# Designing a minibinder against a YwqK family antitoxin

The target is a toxin-antitoxin system YwqK family antitoxin.

Target sequence: NGVLKQKHSYLNQKLEGPAFEYFPDGKIKGKYSYSKGTIVGTSTEYYSTGKIRGVYHRNNQGENDGTFEQYSEEGKLLSKATYKNGKQLSAQSWYENGHPKEESDR

Starting binder sequence: SEEEARRRILEEIEQLVEQARRIIEELERNPDRVSNQDEVFRRQYRFQYSILVPELRPIAGSASRAELERLRDQFRYLHRNLAAILERARAQ

Predicted starting complex, target first:
């Protein structure tokens, strides 16, 4: 009867498997995957409009591994980073108007 | 004793919960100090915090020592990672 705010599961009393976060209107806000209490695999965040806000990747040890991408509500890439076993190999950000940000703007 | 061990673990969990809460609030008050990547991590840890905190009341009186240790491990994980974000934000 109520609106789901989150959904998750445990194994050996630690978060395990898929987990979901919801906006108050019931639309999905986030999809996460857990192993042994840490975020692993691919995570996806959404705007309340249903458009993708970001997609992030971690290895089975919970370290960032792969791409890290964030988007505007209009679908423009705002931030992109690549990681290998927790080490950031590259990072780039853009303003909403598409102009690249300087590294010092962080 | 087993009871004393369980009590000490619960006290540590409560301290970790409070410490994590204070960090979350400070980061929320200072969003411009947090990098784009750390802001994502903050949201992820905040979500996990929101899952774990409600678990405390239902199990505090009945959980085994092992169950409490596993919950403590997850709050230690949250606190450690949130603290690292805060340190980076302060160094900016």
């Amino acid at each position: 009867n109520g609106v789901l705010k989150q959904k998750h599961s445990y194994l050996n009393q630690k978060l395990e498997g898929p987990a979901f976060e919801y906006f108050p209107d019931g639309k999905i806000k986030g999809k996460y995957s857990y192993s042994k209490g840490t975020i692993v695999g691919t995570s996806t965040e959404y705007y309340s409009t249903g458009k993708i806000r970001g997609v992030y990747h971690r290895n089975n040890q919970g370290e960032n591994d792969g791409t890290f991408e964030q988007y505007s509500e209009e679908g423009k890439l705002l931030s992109k980073a690549t990681y290998k076993n927790g080490k950031q190999l590259s990072a780039q950000s853009w303003y909403e108007n598409g102009h690249p940000k300087e590294e010092s703007d962080r | 004793s087993e009871e004393e061990a369980r009590r000490r673990i619960l006290e540590e969990i409560e301290q970790l919960v409070e410490q994590a809460r204070r960090i979350i609030e400070e980061l929320e008050r200072n969003p411009d100090r947090v990098s784009n990547q750390d802001e994502v991590f903050r949201r992820q840890y905040r979500f996990q915090y929101s899952i774990l905190v409600p678990e405390l009341r239902p199990i505090a009186g009945s959980a085994s020592r092992a169950e409490l240790e596993r919950l403590r491990d997850q709050f230690r994980y949250l606190h450690r990672n949130l603290a690292a974000i805060l340190e980076r934000a302060r160094a900016q």

Every structure and binding outcome here is computed, not measured.

## The second helix and nearby sites

What happens when binder Ser35 is changed to Gln?

The predicted effect is negative. In its loop, Ser35 only grazes target Arg106, and Gln finds no lasting partner. Elsewhere, binder Glu55 loses its hydrogen bond to target Tyr10, so the cost may be indirect. The starting design remains the incumbent, the best design so far and the basis for each new mutant.

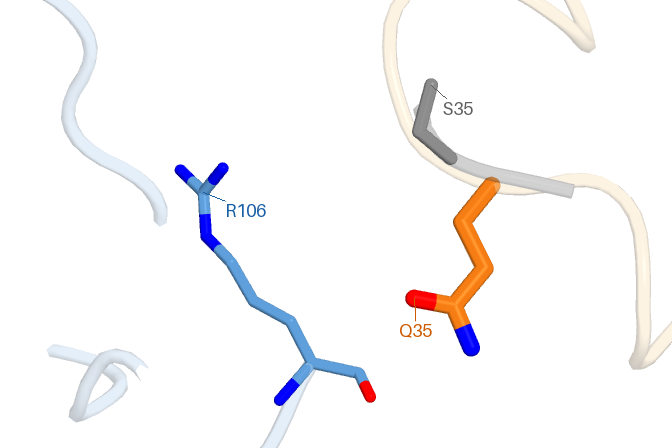
Ser35 to Gln beside target Arg106, with the old side chain gray, the new one orange and the target blue. Throughout, dashed lines are the polar contacts of just the one model drawn; a bond that most other predictions lack is treated as absent in the text.

How does a mutant with binder Leu52 to Ile and Gln92 to Tyr fare?

It is favored by the calculation and becomes the incumbent. Leu52 merely brushes target Tyr10 and Leu15, whereas Ile settles against that leucine. Position 92 has no stable contact before or after. Binder Tyr45 and Tyr77 also gain contacts with target Ile39. A better hydrophobic fit at 52 is plausible, but neither swap is tested alone.

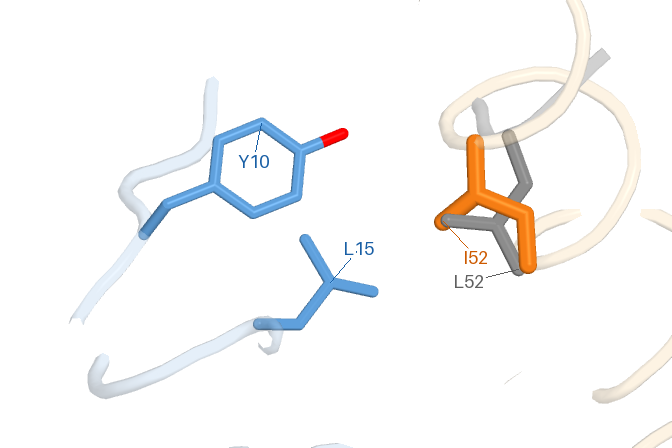
Leu52 to Ile beside target Tyr10 and Leu15.

What follows from changing binder Val40 to Asn and Glu67 to Gln?

The pair is expected to reduce affinity greatly, and the incumbent stays. Val40 rests against target Tyr56, Phe68 and Gln70, and binder Glu67 against target Gln13, but the mutant cannot be placed reliably. A polar amide may suit the aromatic patch poorly, though the swap at 67 could also contribute.

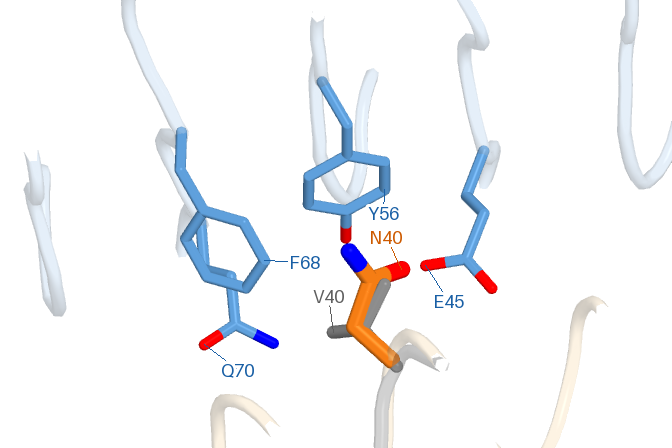
Val40 to Asn, overlaid on the earlier pose, with target Glu45, Tyr56, Phe68 and Gln70.

What if binder Arg43 goes to Gln and Gln48 to Arg?

The calculation strongly disfavors this mutant, and its binding position is uncertain. In the incumbent, Arg43 forms a salt bridge with target Glu45, despite the nearby positive charge of target Arg53. Binder Gln48 lies against target Leu15 and Tyr34 and hydrogen-bonds to the target backbone at Gly37. Disrupting either arrangement could explain the result.

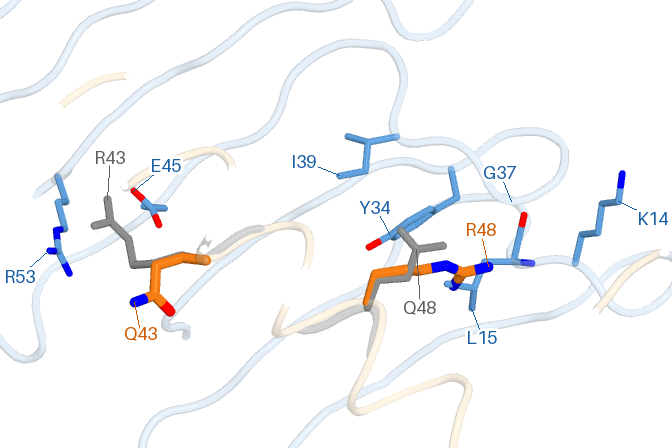
Arg43 to Gln and Gln48 to Arg, overlaid on the earlier pose, with target Leu15, Tyr34, Gly37, Glu45 and Arg53.

What does binder Val40 to Met do?

The swap is expected to enhance affinity and joins the incumbent. Met keeps the contacts with target Tyr56 and Phe68, and trades target Gln70 for Glu45, Gly54 and Val55. Its longer, flexible, nonpolar side chain probably fills this stretch of sheet better. Nearby, binder Gln44 exchanges a hydrogen bond to target Arg58 for one to Tyr34.

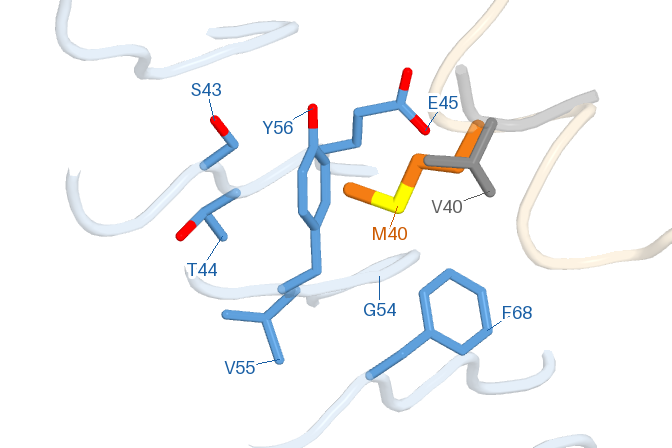
Val40 to Met among target Glu45, Gly54, Val55, Tyr56 and Phe68.

How does the interface respond to binder Gln48 to Phe?

The predicted effect is strongly negative. The ring touches target Tyr34 and Ile39 but gives up target Leu15 and the backbone hydrogen bond at Gly37, and the binder shifts. This site seems to need glutamine's polar tip more than added hydrophobic bulk, so Gln48 stays.

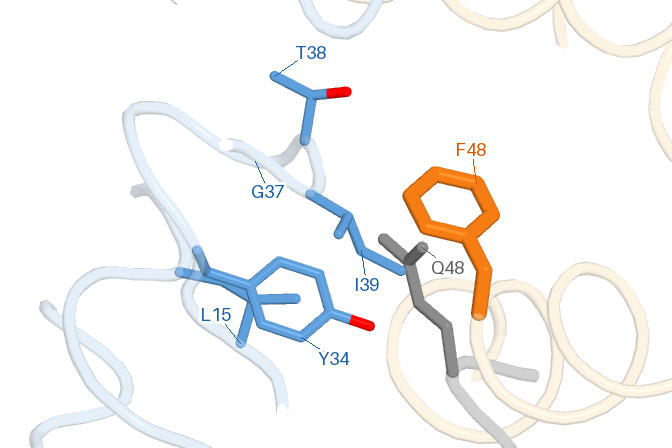
Gln48 to Phe near target Leu15, Tyr34, Gly37 and Ile39.

## Around the start of the second helix

What comes of binder Asn36 to Ile together with Met40 to Phe?

This pair is heavily disfavored by the calculation. Ile36 touches target Gln70 and Ser79 but cannot reproduce asparagine's hydrogen bond to that serine. Binder Phe40 keeps most of methionine's partners but misses target Val55. The lost bond, the rigid ring or both may be responsible.

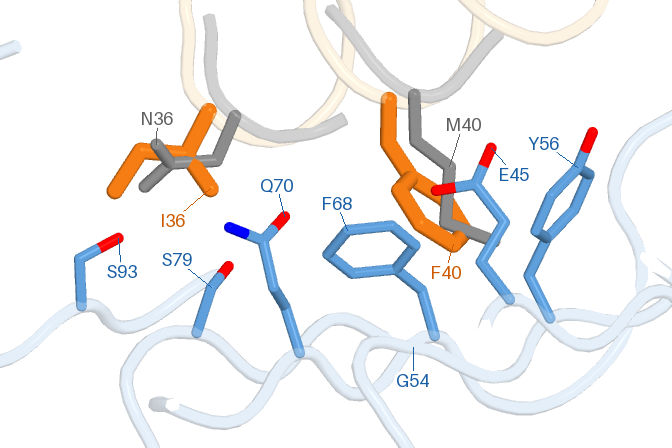
Met40 to Phe and Asn36 to Ile with target Tyr56, Phe68, Gln70 and Ser79.

How do binder Asn36 to Tyr and Glu55 to Arg compare with the incumbent?

They are expected to reduce affinity. Position 36 moves its hydrogen bond from target Ser79 to Lys101, and position 55 moves its own from target Tyr10 to Gln13. Meanwhile, binder Gln44 loses its bonds to target Ser43 and Tyr56. The new bonds apparently do not repay the losses.

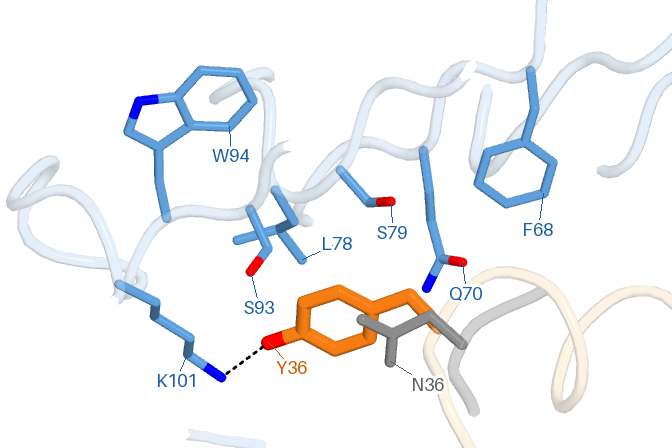
Asn36 to Tyr near target Gln70, Ser79, Ser93 and Lys101.

What about binder Asn36 to Asp with Met40 to Val?

The calculation disfavors the combination. Asp36 leaves target Ser79 for a hydrogen bond to Ser93 and a salt bridge with Lys101, while binder Val40 no longer reaches target Glu45, Gly54 or Val55. A new charge pair does not guarantee a net gain when packing changes with it.

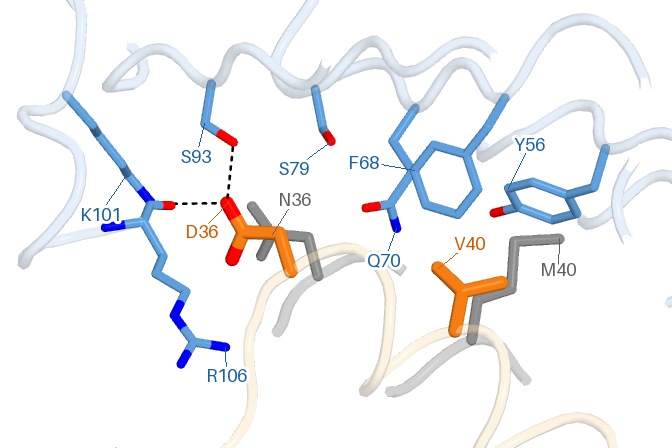
Met40 to Val and Asn36 to Asp with target Tyr56, Phe68, Ser79, Ser93 and Lys101.

## Across the two contact helices

What results from binder Ile51 to Lys and Glu67 to Leu?

The predicted effect is sharply negative, and no dependable binding arrangement emerges. In the incumbent, Ile51 leans on target His8, and binder Glu67 on target Gln13. The swaps put a charge at a nonpolar position and remove one beside a polar partner, and their effects cannot be separated.

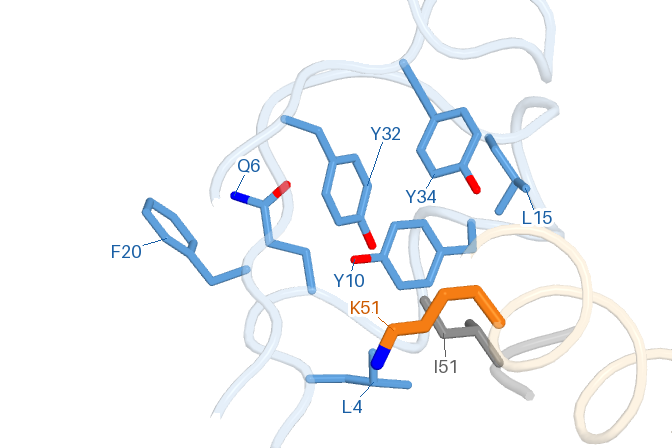
Ile51 to Lys with target Gln6, Tyr10, Leu15 and Tyr34.

What happens with binder Gln44 to Phe?

A large loss of affinity is expected. Gln44 sits against target Tyr32 and Ile39 and hydrogen-bonds to target Tyr34, Ser43 and Tyr56. Phe instead contacts target Tyr56, Arg58 and Phe68, with none of those bonds. Although the site is lined with aromatic rings, its hydroxyl groups appear to call for a polar partner.

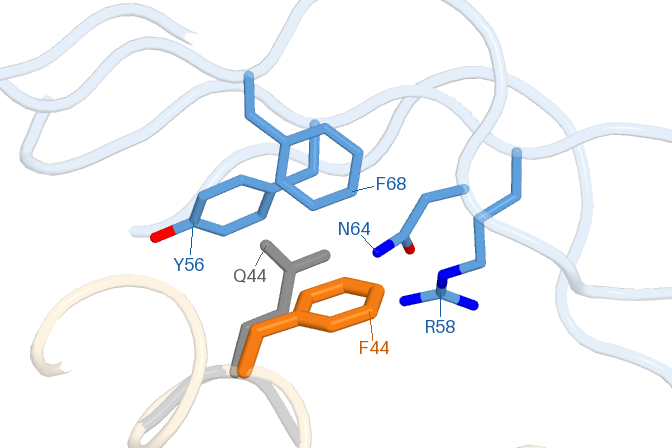
Gln44 to Phe, with the old binder overlaid on the new pose, beside target Tyr56, Arg58, Asn64 and Phe68.

Where do binder Gln37 to Ser and Tyr77 to Gly lead?

The mutant is strongly disfavored by the calculation. Ser37 gains a hydrogen bond to target Tyr83 but loses the packing against target Phe68 and Ala81. Binder Gly77 gives up tyrosine's contact with target Thr38 and its bond to the target backbone at Ile39. Glycine may also loosen the third helix, though neither swap is isolated.

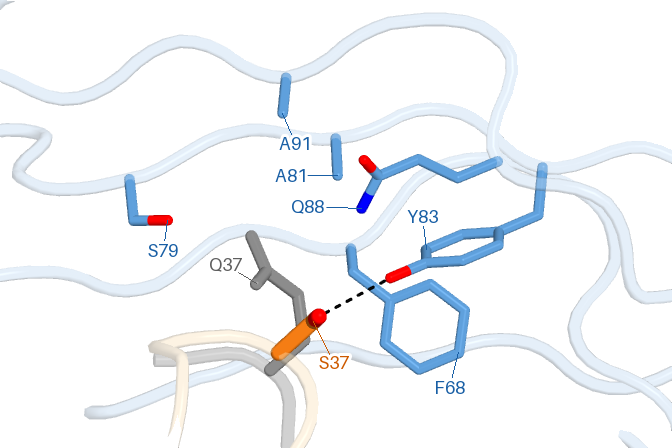
Gln37 to Ser near target Phe68, Ala81 and Tyr83.

How does binder Gln44 to Ala turn out?

It is expected to reduce affinity substantially. Ala touches only target Tyr56, the side-chain hydrogen bonds disappear, and the binder moves. Since both a small and a large nonpolar replacement fare badly, glutamine's bonding network is probably what matters.

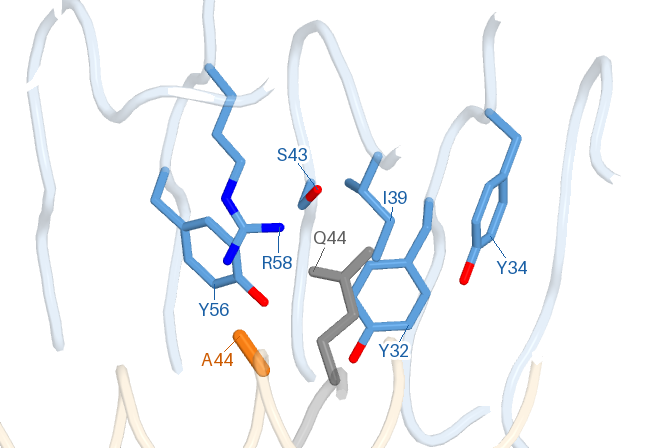
Gln44 to Ala among target Tyr32, Tyr34, Ile39, Ser43 and Tyr56.

What is the consequence of binder Tyr45 to Asn?

The predicted effect is negative by a wide margin. Tyr45 lies against target Ile39 and hydrogen-bonds to target Arg58, whereas Asn scarcely reaches that arginine. Polarity alone seems insufficient without the ring's length and surface.

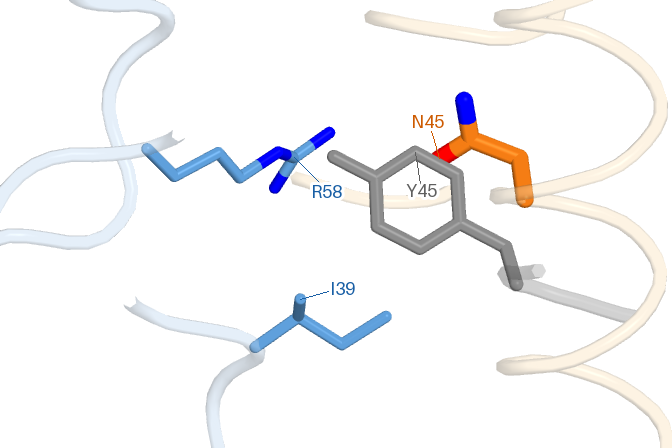
Tyr45 to Asn beside target Ile39 and Arg58.

What do binder Arg70 to His and Gln74 to Met do in the third helix?

The calculation heavily disfavors them. Arg70 hydrogen-bonds to target Gln13 and the backbone of target Asn12, and binder Gln74 to the target backbone at Gln13 and Leu15. His retains only a contact with target Lys14, and Met just skims target Gly37. This target loop likely needs long polar side chains that can reach its backbone.

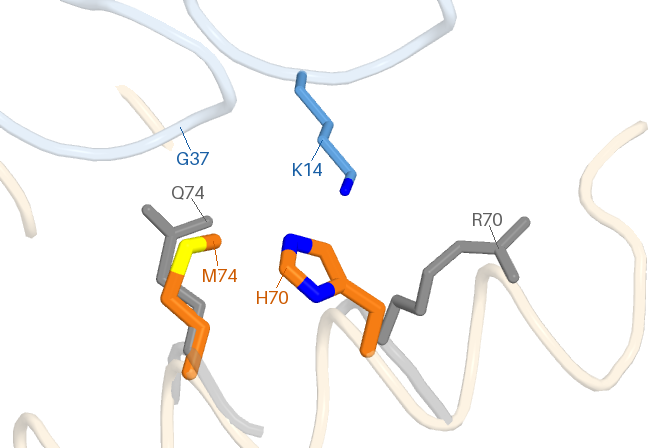
Arg70 to His and Gln74 to Met, with the old binder overlaid on the new pose, near target Lys14 and Gly37.

What if binder Met40 goes to Val and Tyr92 to Gln?

Restoring these starting residues is expected to reduce affinity. Val loses methionine's reach to target Glu45, Gly54 and Val55. Binder Tyr92, which rests on target Arg106 in the incumbent, gives way to a Gln that hydrogen-bonds there. The result agrees with the earlier single swap at 40 but leaves the role of 92 unresolved.

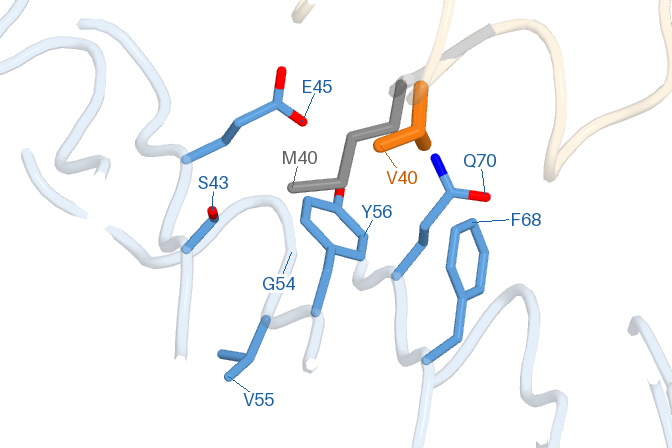
Met40 to Val with target Glu45, Gly54, Val55, Tyr56 and Phe68.

## The whole interface

The best design carries Val40 to Met, Leu52 to Ile and Gln92 to Tyr. The calculation favors it strongly over the start and models its interface with confidence.

Final binder sequence: SEEEARRRILEEIEQLVEQARRIIEELERNPDRVSNQDEMFRRQYRFQYSIIVPELRPIAGSASRAELERLRDQFRYLHRNLAAILERARAY

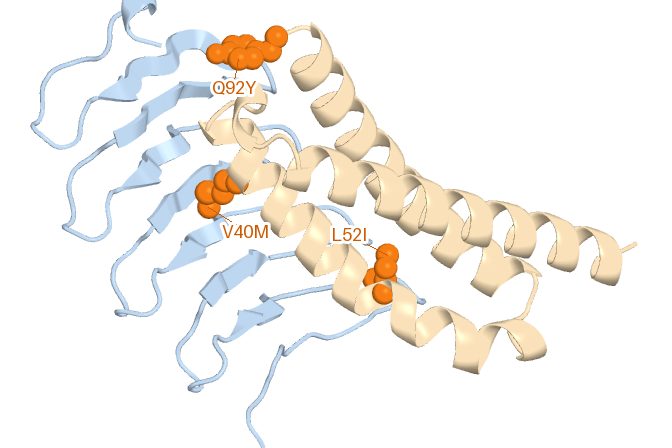
The final complex, with the target pale blue, the binder pale orange and side chains that differ from the start as orange spheres.

On the binder's second helix, the predictions favor flexible, nonpolar Met40 against the target's Tyr56 and Phe68, hydrogen-bonding glutamines at 44 and 48, and a tyrosine's ring and hydroxyl at 45. Single swaps support each of these. Binder Phe47 also packs broadly against the target sheet, though it is never varied.

Paired swaps give less direct support for polar Asn36 and Gln37, charged Arg43, Glu55 and Glu67, and hydrophobic Ile51 and Ile52 on the binder. They likewise favor keeping its Arg70, Gln74 and Tyr77, which bond to the target's backbone from the third helix.

The predictions argue against replacing the binder's bonding glutamines with nonpolar residues, shortening its side chains at 40 or 45, or accepting a new hydrogen bond or salt bridge at the expense of established contacts.